Edits to an antibody Fv modelled against a DUF982 domain-containing protein from Oryzicola mucosus

Target sequence: MDATQFAVPVRINTKDGVIREIYSAEDALEVLFDWPRRQGPLYEKALETCLIATVGGETAERAQNAFRLFSRASGILAKDMMYPKDRRRNHTRHL

Starting Fv sequence: VH: EVKLQESGGGLVQPGGSMKLSCVASGFTYRFHVLSWVRQSPEKGLEWVAEIDIKPFNYATHYAESVKGKFIISRDDSKSRLYLQMNSLRAEDTGIYYCVLNLYGITGYGYWGQGTSVTVSS VL: DIQLTQSPAFMAASPGEKVTITCSVSSSVPNLQIHWYQQKSETSPKPWIYGTSNLQSGVPVRFSGSGSGTSYSLTISSMEAEDAATYYCQQLNEFPFTFGGGTKLEIK

Modelled complex:
Amino acid sequence: MDATQFAVPVRINTKDGVIREIYSAEDALEVLFDWPRRQGPLYEKALETCLIATVGGETAERAQNAFRLFSRASGILAKDMMYPKDRRRNHTRHL
Amino acid sequence: EVKLQESGGGLVQPGGSMKLSCVASGFTYRFHVLSWVRQSPEKGLEWVAEIDIKPFNYATHYAESVKGKFIISRDDSKSRLYLQMNSLRAEDTGIYYCVLNLYGITGYGYWGQGTSVTVSS
Amino acid sequence: DIQLTQSPAFMAASPGEKVTITCSVSSSVPNLQIHWYQQKSETSPKPWIYGTSNLQSGVPVRFSGSGSGTSYSLTISSMEAEDAATYYCQQLNEFPFTFGGGTKLEIK
């Protein structure tokens, strides 16, 4: 299997209201480079790990995790990807 | 496996022109920033130029010593990087390397083997 | 421009000796990171240390990098014959990107 493939796709909401499944570091990079603000520590970590995965320097698992965290913080992570809510610390997010 | 392969070097007279090429494989080319670096016995390693990716409008940057005479470009559909070198002088002599620039993440993490450029009368 | 000055320009070390190569930076730049490359005769430079202190894959653990502000170094805890090479430091923080002048390290 391609070293950039995610074991489990990250499902995100598009601006068209459709769920998009992100299967690889390359798919994640399309989202990240289309992202309007392109800044913040979670964005930068997602970008870094996905870029390194495309050259064989990072595992797809680390890239998937970083992209998932970025997606959650950015408000685009599909709700079926979330664990049961912890109402205290984790229901507010920043880019 | 990431591979970068330069070509197009050789001997050229002062004032002449030459175009270097770098073919890339083993990675998704369009997502990566690329640079040219040269090396001579007199100056050691010297950054020459860099070109960004499409989302950043293929922005280019040049060392002052080559600004106005060298033109960096890329063709994402062919996974190629180019360096058009004009008005060549003896001090442009050196080995020219194609590199992937991963900035503070891994630096210049991948280098080609280089192509030799000699500017001599 | 950020100028990088390496010292010494040349040194020789016996097997087992500690080696320190210094890269001095012309001015302090916030969040500056220094990258190091190893080059042997008739080969291209190899990535060696990135982000000041991170070893590239396959680099022996006897190598380390450190520094901050205007002073950075590459250290070999115990010199081995295979470590003989030229080492270059580099910054990628500001255009124009710059390299140090190199340190040629030989085995005695």

HC and LC denote the binder's heavy and light chains, numbered sequentially along each chain. The site is largely helical, and its starting contacts come from HC rather than LC. CDR-H1 lies across target E26, L29, E30, F33, L51 and T54, while CDR-H2 meets target F33 and R38. CDR-H3 reaches target E48, I52 and V55, the last also touched by CDR-H1 and the framework.

All structures and effects come from computational prediction, not measurement. Each trial edits the reference, meaning the best design so far, and is compared with it.

Trial 1. If HC F27T is applied, predicted binding stays flat. The CDR-H1 phenylalanine rests on target V55, whereas threonine hydrogen-bonds to the backbone of target T54, and HC H32 leaves target L51. The new bond may offset the lost packing. The reference is unchanged.

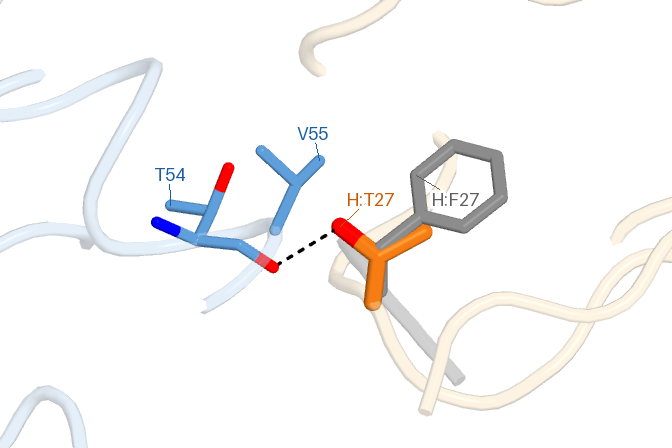
HC F27T near target T54 and V55, with the old side chain gray, the new one orange and target residues blue. These views use one predicted model apiece and draw its polar contacts as dashes; the discussion ignores those that don't recur across predictions.

Trial 2. The HC F27G substitution reduces predicted affinity. Glycine gives up target V55 and only grazes T54. HC V2 and T28 gain backbone hydrogen bonds to the target, but HC F56 leaves target F33. Since threonine is tolerated, the loop may need a side chain here to hold its shape.

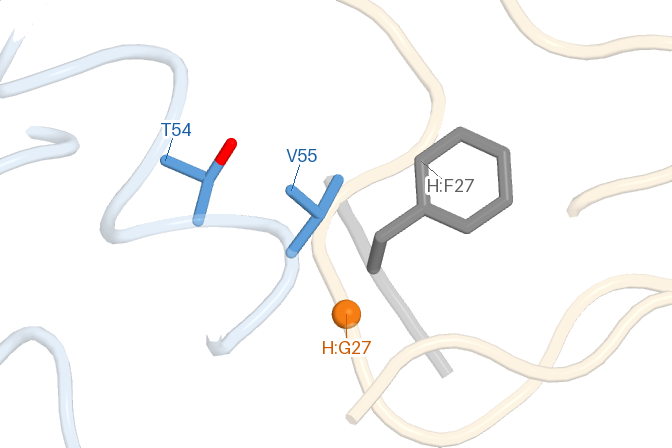
HC F27G with target T54 and V55.

Trial 3. The verdict on HC F56Q is unchanged predicted binding. The CDR-H2 ring lies against target F33 and R38, while glutamine merely brushes R38. This aromatic contact appears to contribute little.

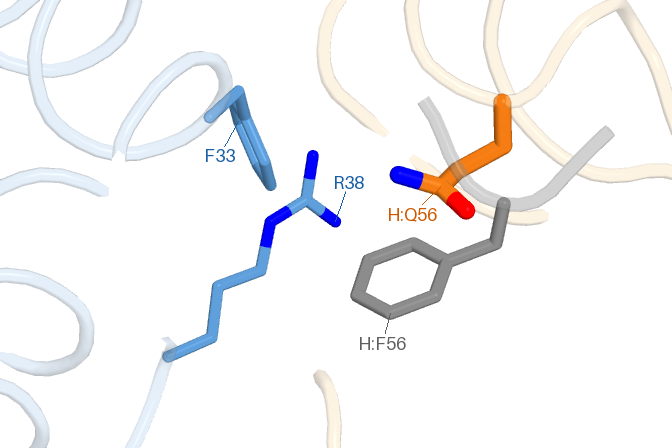
HC F56Q with target F33 and R38.

Trial 4. In the HC L102R variant, modelled recognition is poorer than in the reference. The CDR-H3 leucine skims target L51, and arginine finds no lasting contact. HC Y103 gains target L51 as HC I105 loses I52. A long, charged side chain may fit badly beside this hydrophobic patch.

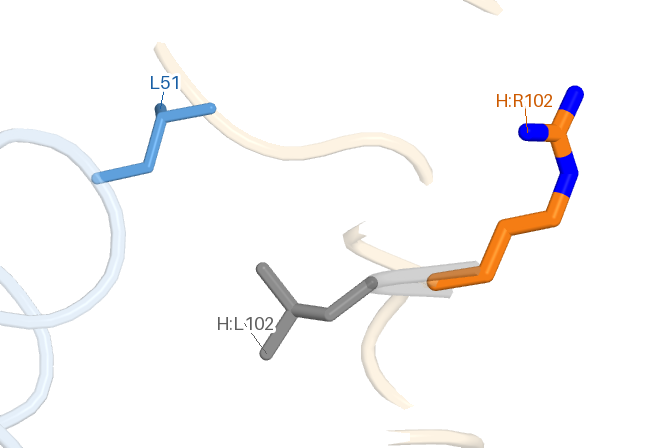
HC L102R with target L51.

Trial 5. With HC N101K, binding is predicted to go up. Neither residue contacts the target steadily, but CDR-H3 rearranges: HC I105 releases target E48 and I52, while HC Y103 settles against target L47 and E48 and hydrogen-bonds to E44. Lysine probably acts through loop conformation, though its charge may also suit this acidic surface. This variant becomes the reference.

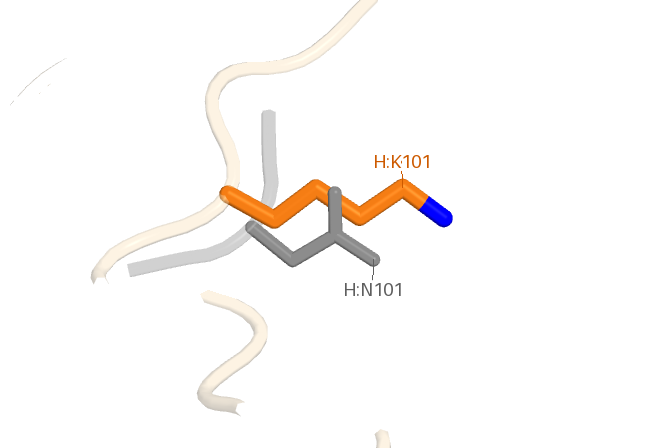
HC N101K, with no target residue close enough to be drawn.

Trial 6. The HC I53V substitution is neutral for predicted affinity. Both branched, hydrophobic side chains sit against target F33 from CDR-H2, so the extra carbon of isoleucine seems dispensable. The reference keeps isoleucine.

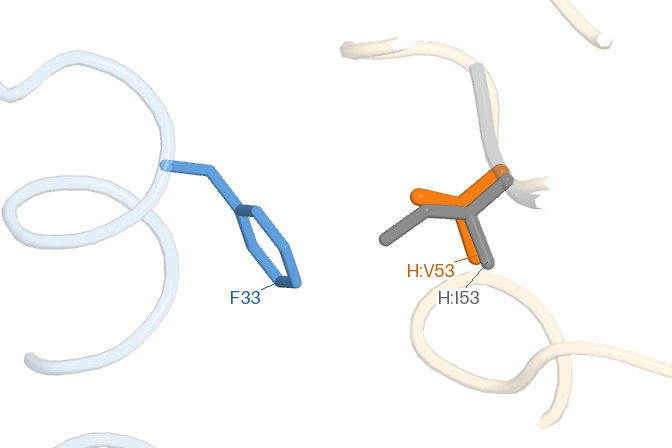
HC I53V with target F33.

Trial 7. The computed verdict on HC F56T is unchanged binding. Threonine loses the contact with target F33 and forms no stable replacement. As with glutamine, removing the ring costs little, perhaps because other HC residues still cover F33.

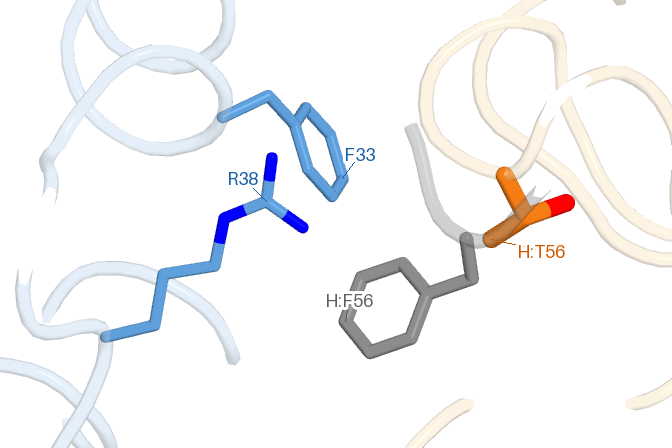
HC F56T with target F33 and R38.

Trial 8. In the HC I53E variant, predicted recognition falls below that of the reference. Glutamate still touches target F33, but brings a negative charge to a nonpolar ring on an already acidic surface. Taken with valine, this suggests that the position needs hydrophobic character.

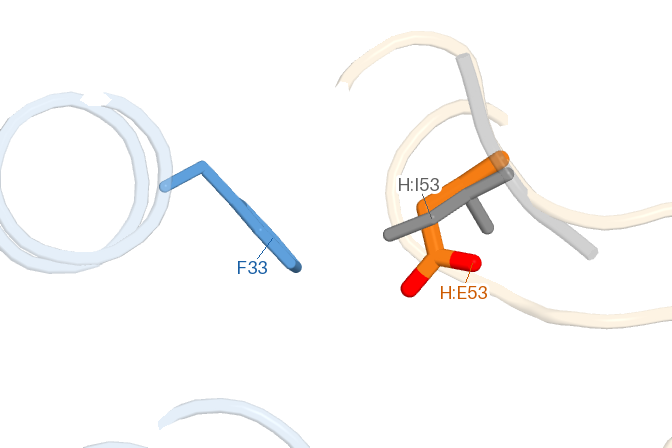
HC I53E with target F33.

Trial 9. If HC L34A is applied, predicted binding drops sharply. Neither side chain has a persistent target contact, yet HC F31 loses target E30 and HC Y103 loses its bond to target E44. The leucine plausibly supports the loops from within the domain, where alanine would leave a cavity.

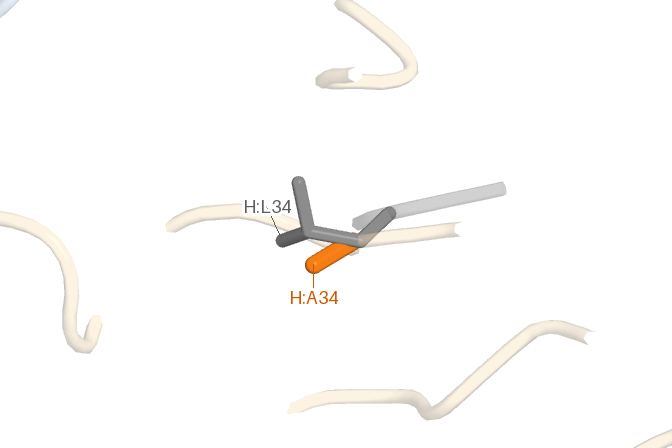
HC L34A, with no target residue close enough to be drawn.

Trial 10. The HC H32F substitution leaves predicted affinity about the same. Phenylalanine preserves this CDR-H1 position's packing on target L51 and V55 but cannot make histidine's hydrogen bond to T54. HC T28, F31 and F56 also lose contact with target E26, E30 and F33, respectively. The hydrogen bond appears optional when a ring remains.

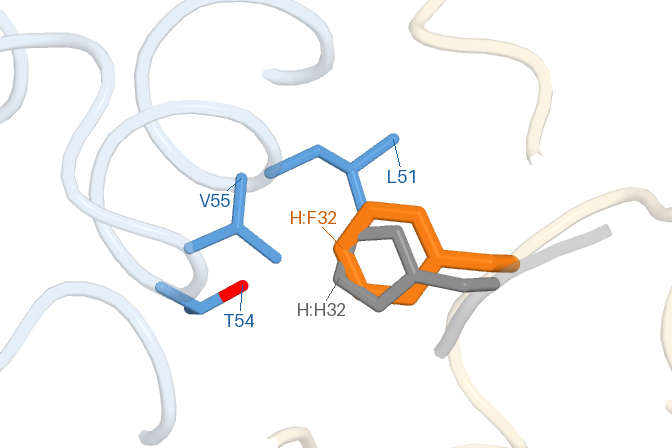
HC H32F with target L51, T54 and V55.

Trial 11. The verdict on HC L102W is greatly reduced predicted binding. Tryptophan reaches target I52 and V55, whereas leucine has no steady contact in this reference. However, HC Y103 loses both target E44 and E48. Like arginine, the larger residue may distort CDR-H3, outweighing any added packing.

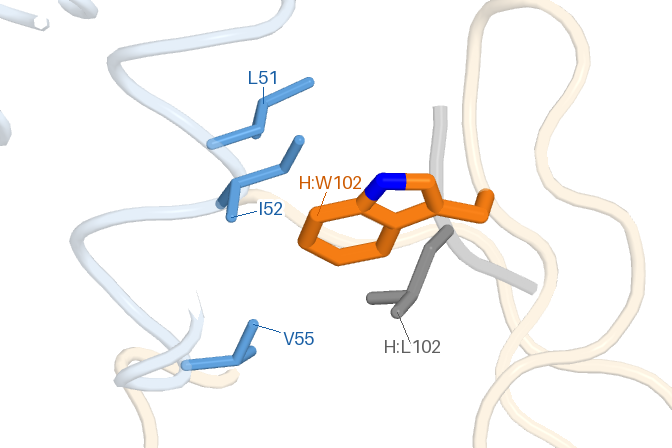
HC L102W with target L51, I52 and V55.

Trial 12. In the HC H32L variant, modelled recognition is far poorer than in the reference. No reliable binding pose emerges, so the fate of the contacts with target L51, T54 and V55 is unknown. Phenylalanine's tolerance suggests that a flat ring matters here more than hydrophobicity alone.

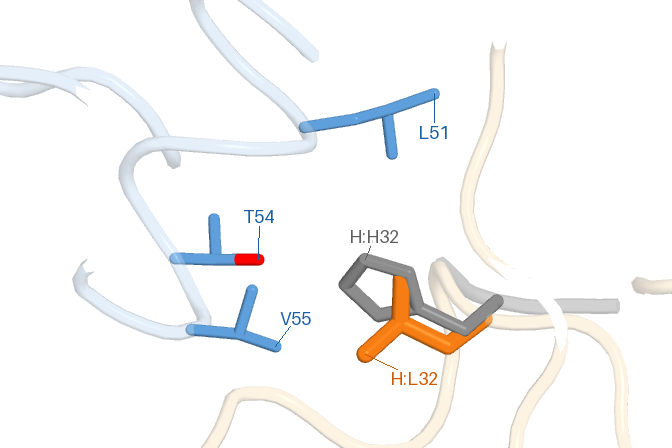
HC H32L with target L51, T54 and V55.

Trial 13. With HC F31L, binding is expected to fall steeply. The CDR-H1 phenylalanine spans target E26, L29, E30 and F33, whereas leucine retains only E26 and F33. The bond from HC Y103 to target E44 also disappears. Leucine seems too small to fill this stretch of helical surface.

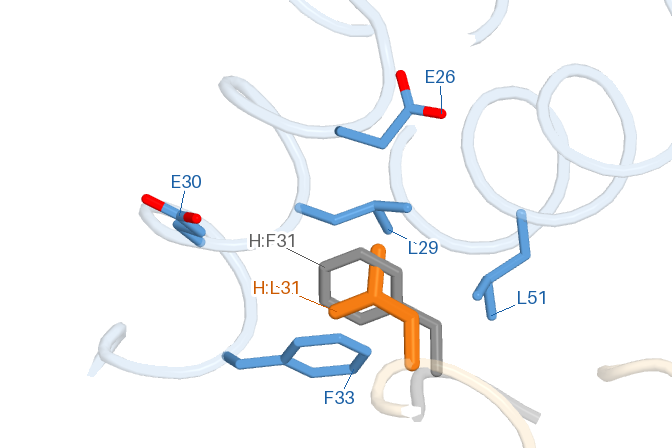
HC F31L with target E26, L29, E30, F33 and L51.

Trial 14. The HC I105R substitution is predicted to be neutral for affinity. Neither residue at this CDR-H3 position holds a target contact, and arginine forms no lasting salt bridge with nearby target E48. HC Y103 loses its bond to target E44, so that loss alone is unlikely to explain the declines in other trials.

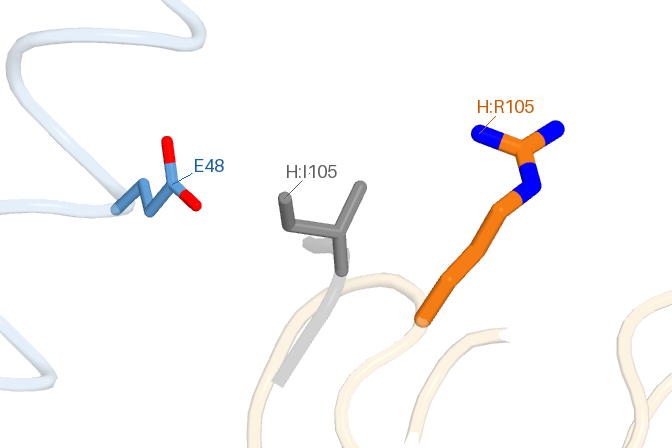
HC I105R with target E48.

Trial 15. The verdict on HC F31R is much weaker predicted binding. The complex cannot be modelled with confidence, leaving no new contacts to interpret. Although target E26 and E30 are acidic, a positive charge apparently cannot replace the ring's broad packing, which includes target L29 and F33.

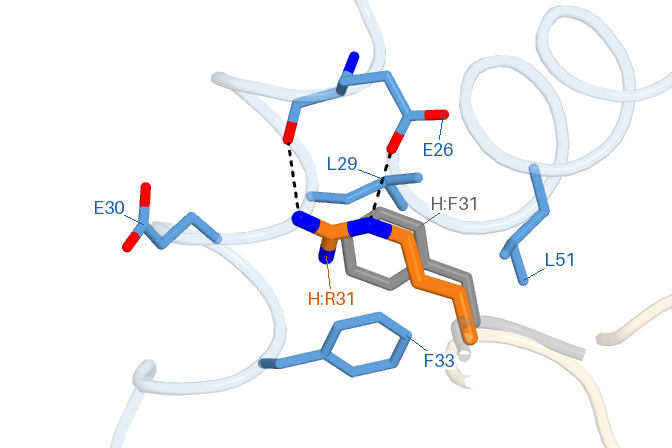
HC F31R with target E26, L29, E30, F33 and L51.

Trial 16. In the HC T106P variant, computed recognition is poorer than in the reference. Neither residue engages the target steadily, while HC F31 gains target L51 and HC I105 regains target I52. These contacts do not explain the decline. Proline may constrain the CDR-H3 backbone unfavorably.

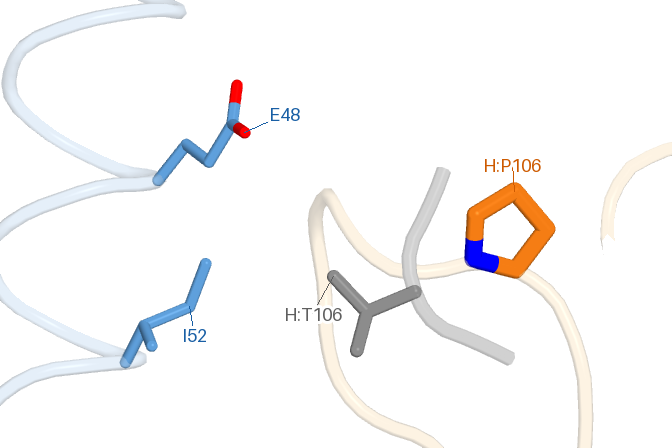
HC T106P with target E48 and I52.

Trial 17. If HC T28N is applied, predicted binding goes down. Asparagine preserves the packing and hydrogen bond with target E26 but loses target T54, and HC Y103 loses its bond to target E44. Threonine's compact, branched shape may bridge E26 and T54 better.

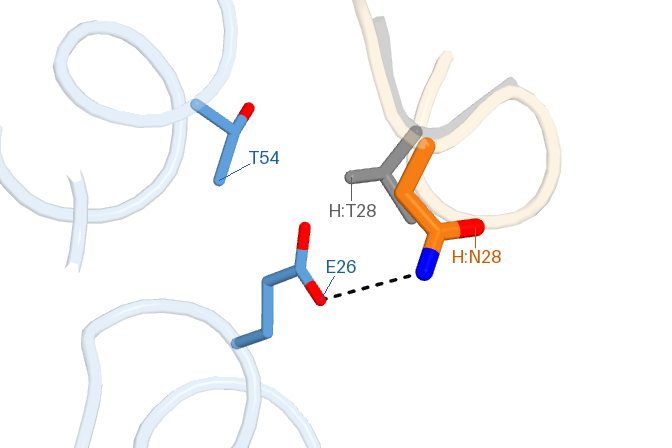
HC T28N with target E26 and T54.

Trial 18. The HC T106L substitution enhances predicted affinity. Where threonine has no stable contact, leucine packs against target I52, which HC I105 released in trial 5. Covering this hydrophobic residue, without proline's backbone constraint, probably accounts for the gain. This variant becomes the reference.

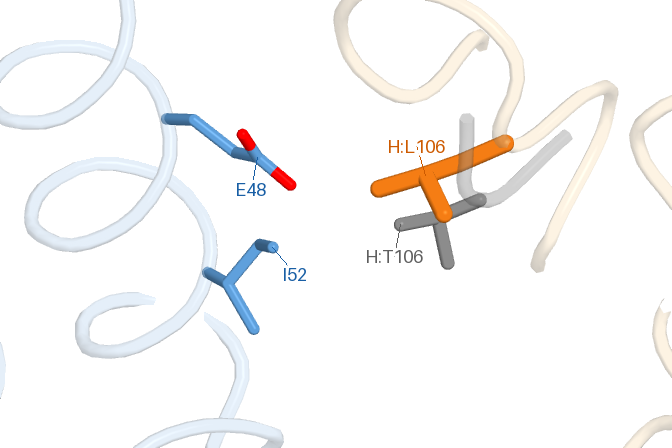
HC T106L with target E48 and I52.

The best design overall is HC N101K/T106L. It is predicted to bind far better than the starting Fv, although confidence in its interface is only moderate.

Final Fv sequence: VH: EVKLQESGGGLVQPGGSMKLSCVASGFTYRFHVLSWVRQSPEKGLEWVAEIDIKPFNYATHYAESVKGKFIISRDDSKSRLYLQMNSLRAEDTGIYYCVLKLYGILGYGYWGQGTSVTVSS VL: DIQLTQSPAFMAASPGEKVTITCSVSSSVPNLQIHWYQQKSETSPKPWIYGTSNLQSGVPVRFSGSGSGTSYSLTISSMEAEDAATYYCQQLNEFPFTFGGGTKLEIK

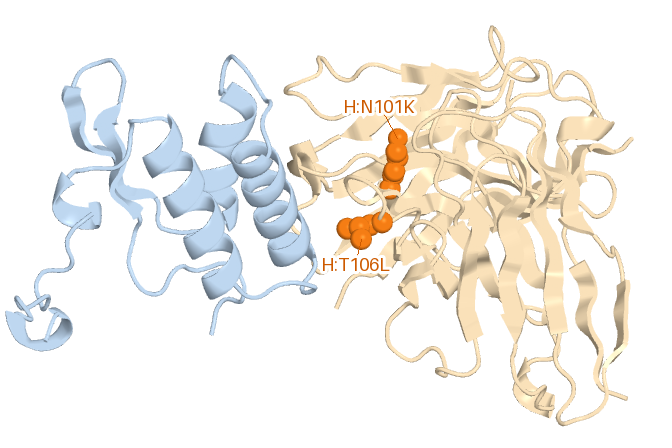
The final complex, with the target pale blue, the binder pale orange and the side chains changed by HC N101K/T106L as orange spheres.

The predictions favor a binder anchored by rings in CDR-H1: phenylalanine at HC 31 across target E26, L29, E30 and F33, and histidine or phenylalanine at HC 32 against target L51 and V55. They also favor threonine at HC 28 between target E26 and T54, and a small, branched hydrophobe at HC 53 against target F33. In CDR-H3, they favor lysine at HC 101 and leucine at HC 106 on target I52, with HC Y103 lying along target L47, E48 and L51. The salt bridge from HC R30 to target E30 and the contacts of HC V2, P55 and Y110 are present in the final model but untested.

HC 56 and 105 tolerate the polar replacements tried, and HC 27 accepts threonine. The predictions disfavor replacing the ring at HC 31 or 32 with a nonaromatic side chain, enlarging HC L102 or shrinking HC L34. They likewise argue against glycine at HC 27, asparagine at HC 28, glutamate at HC 53 and proline at HC 106.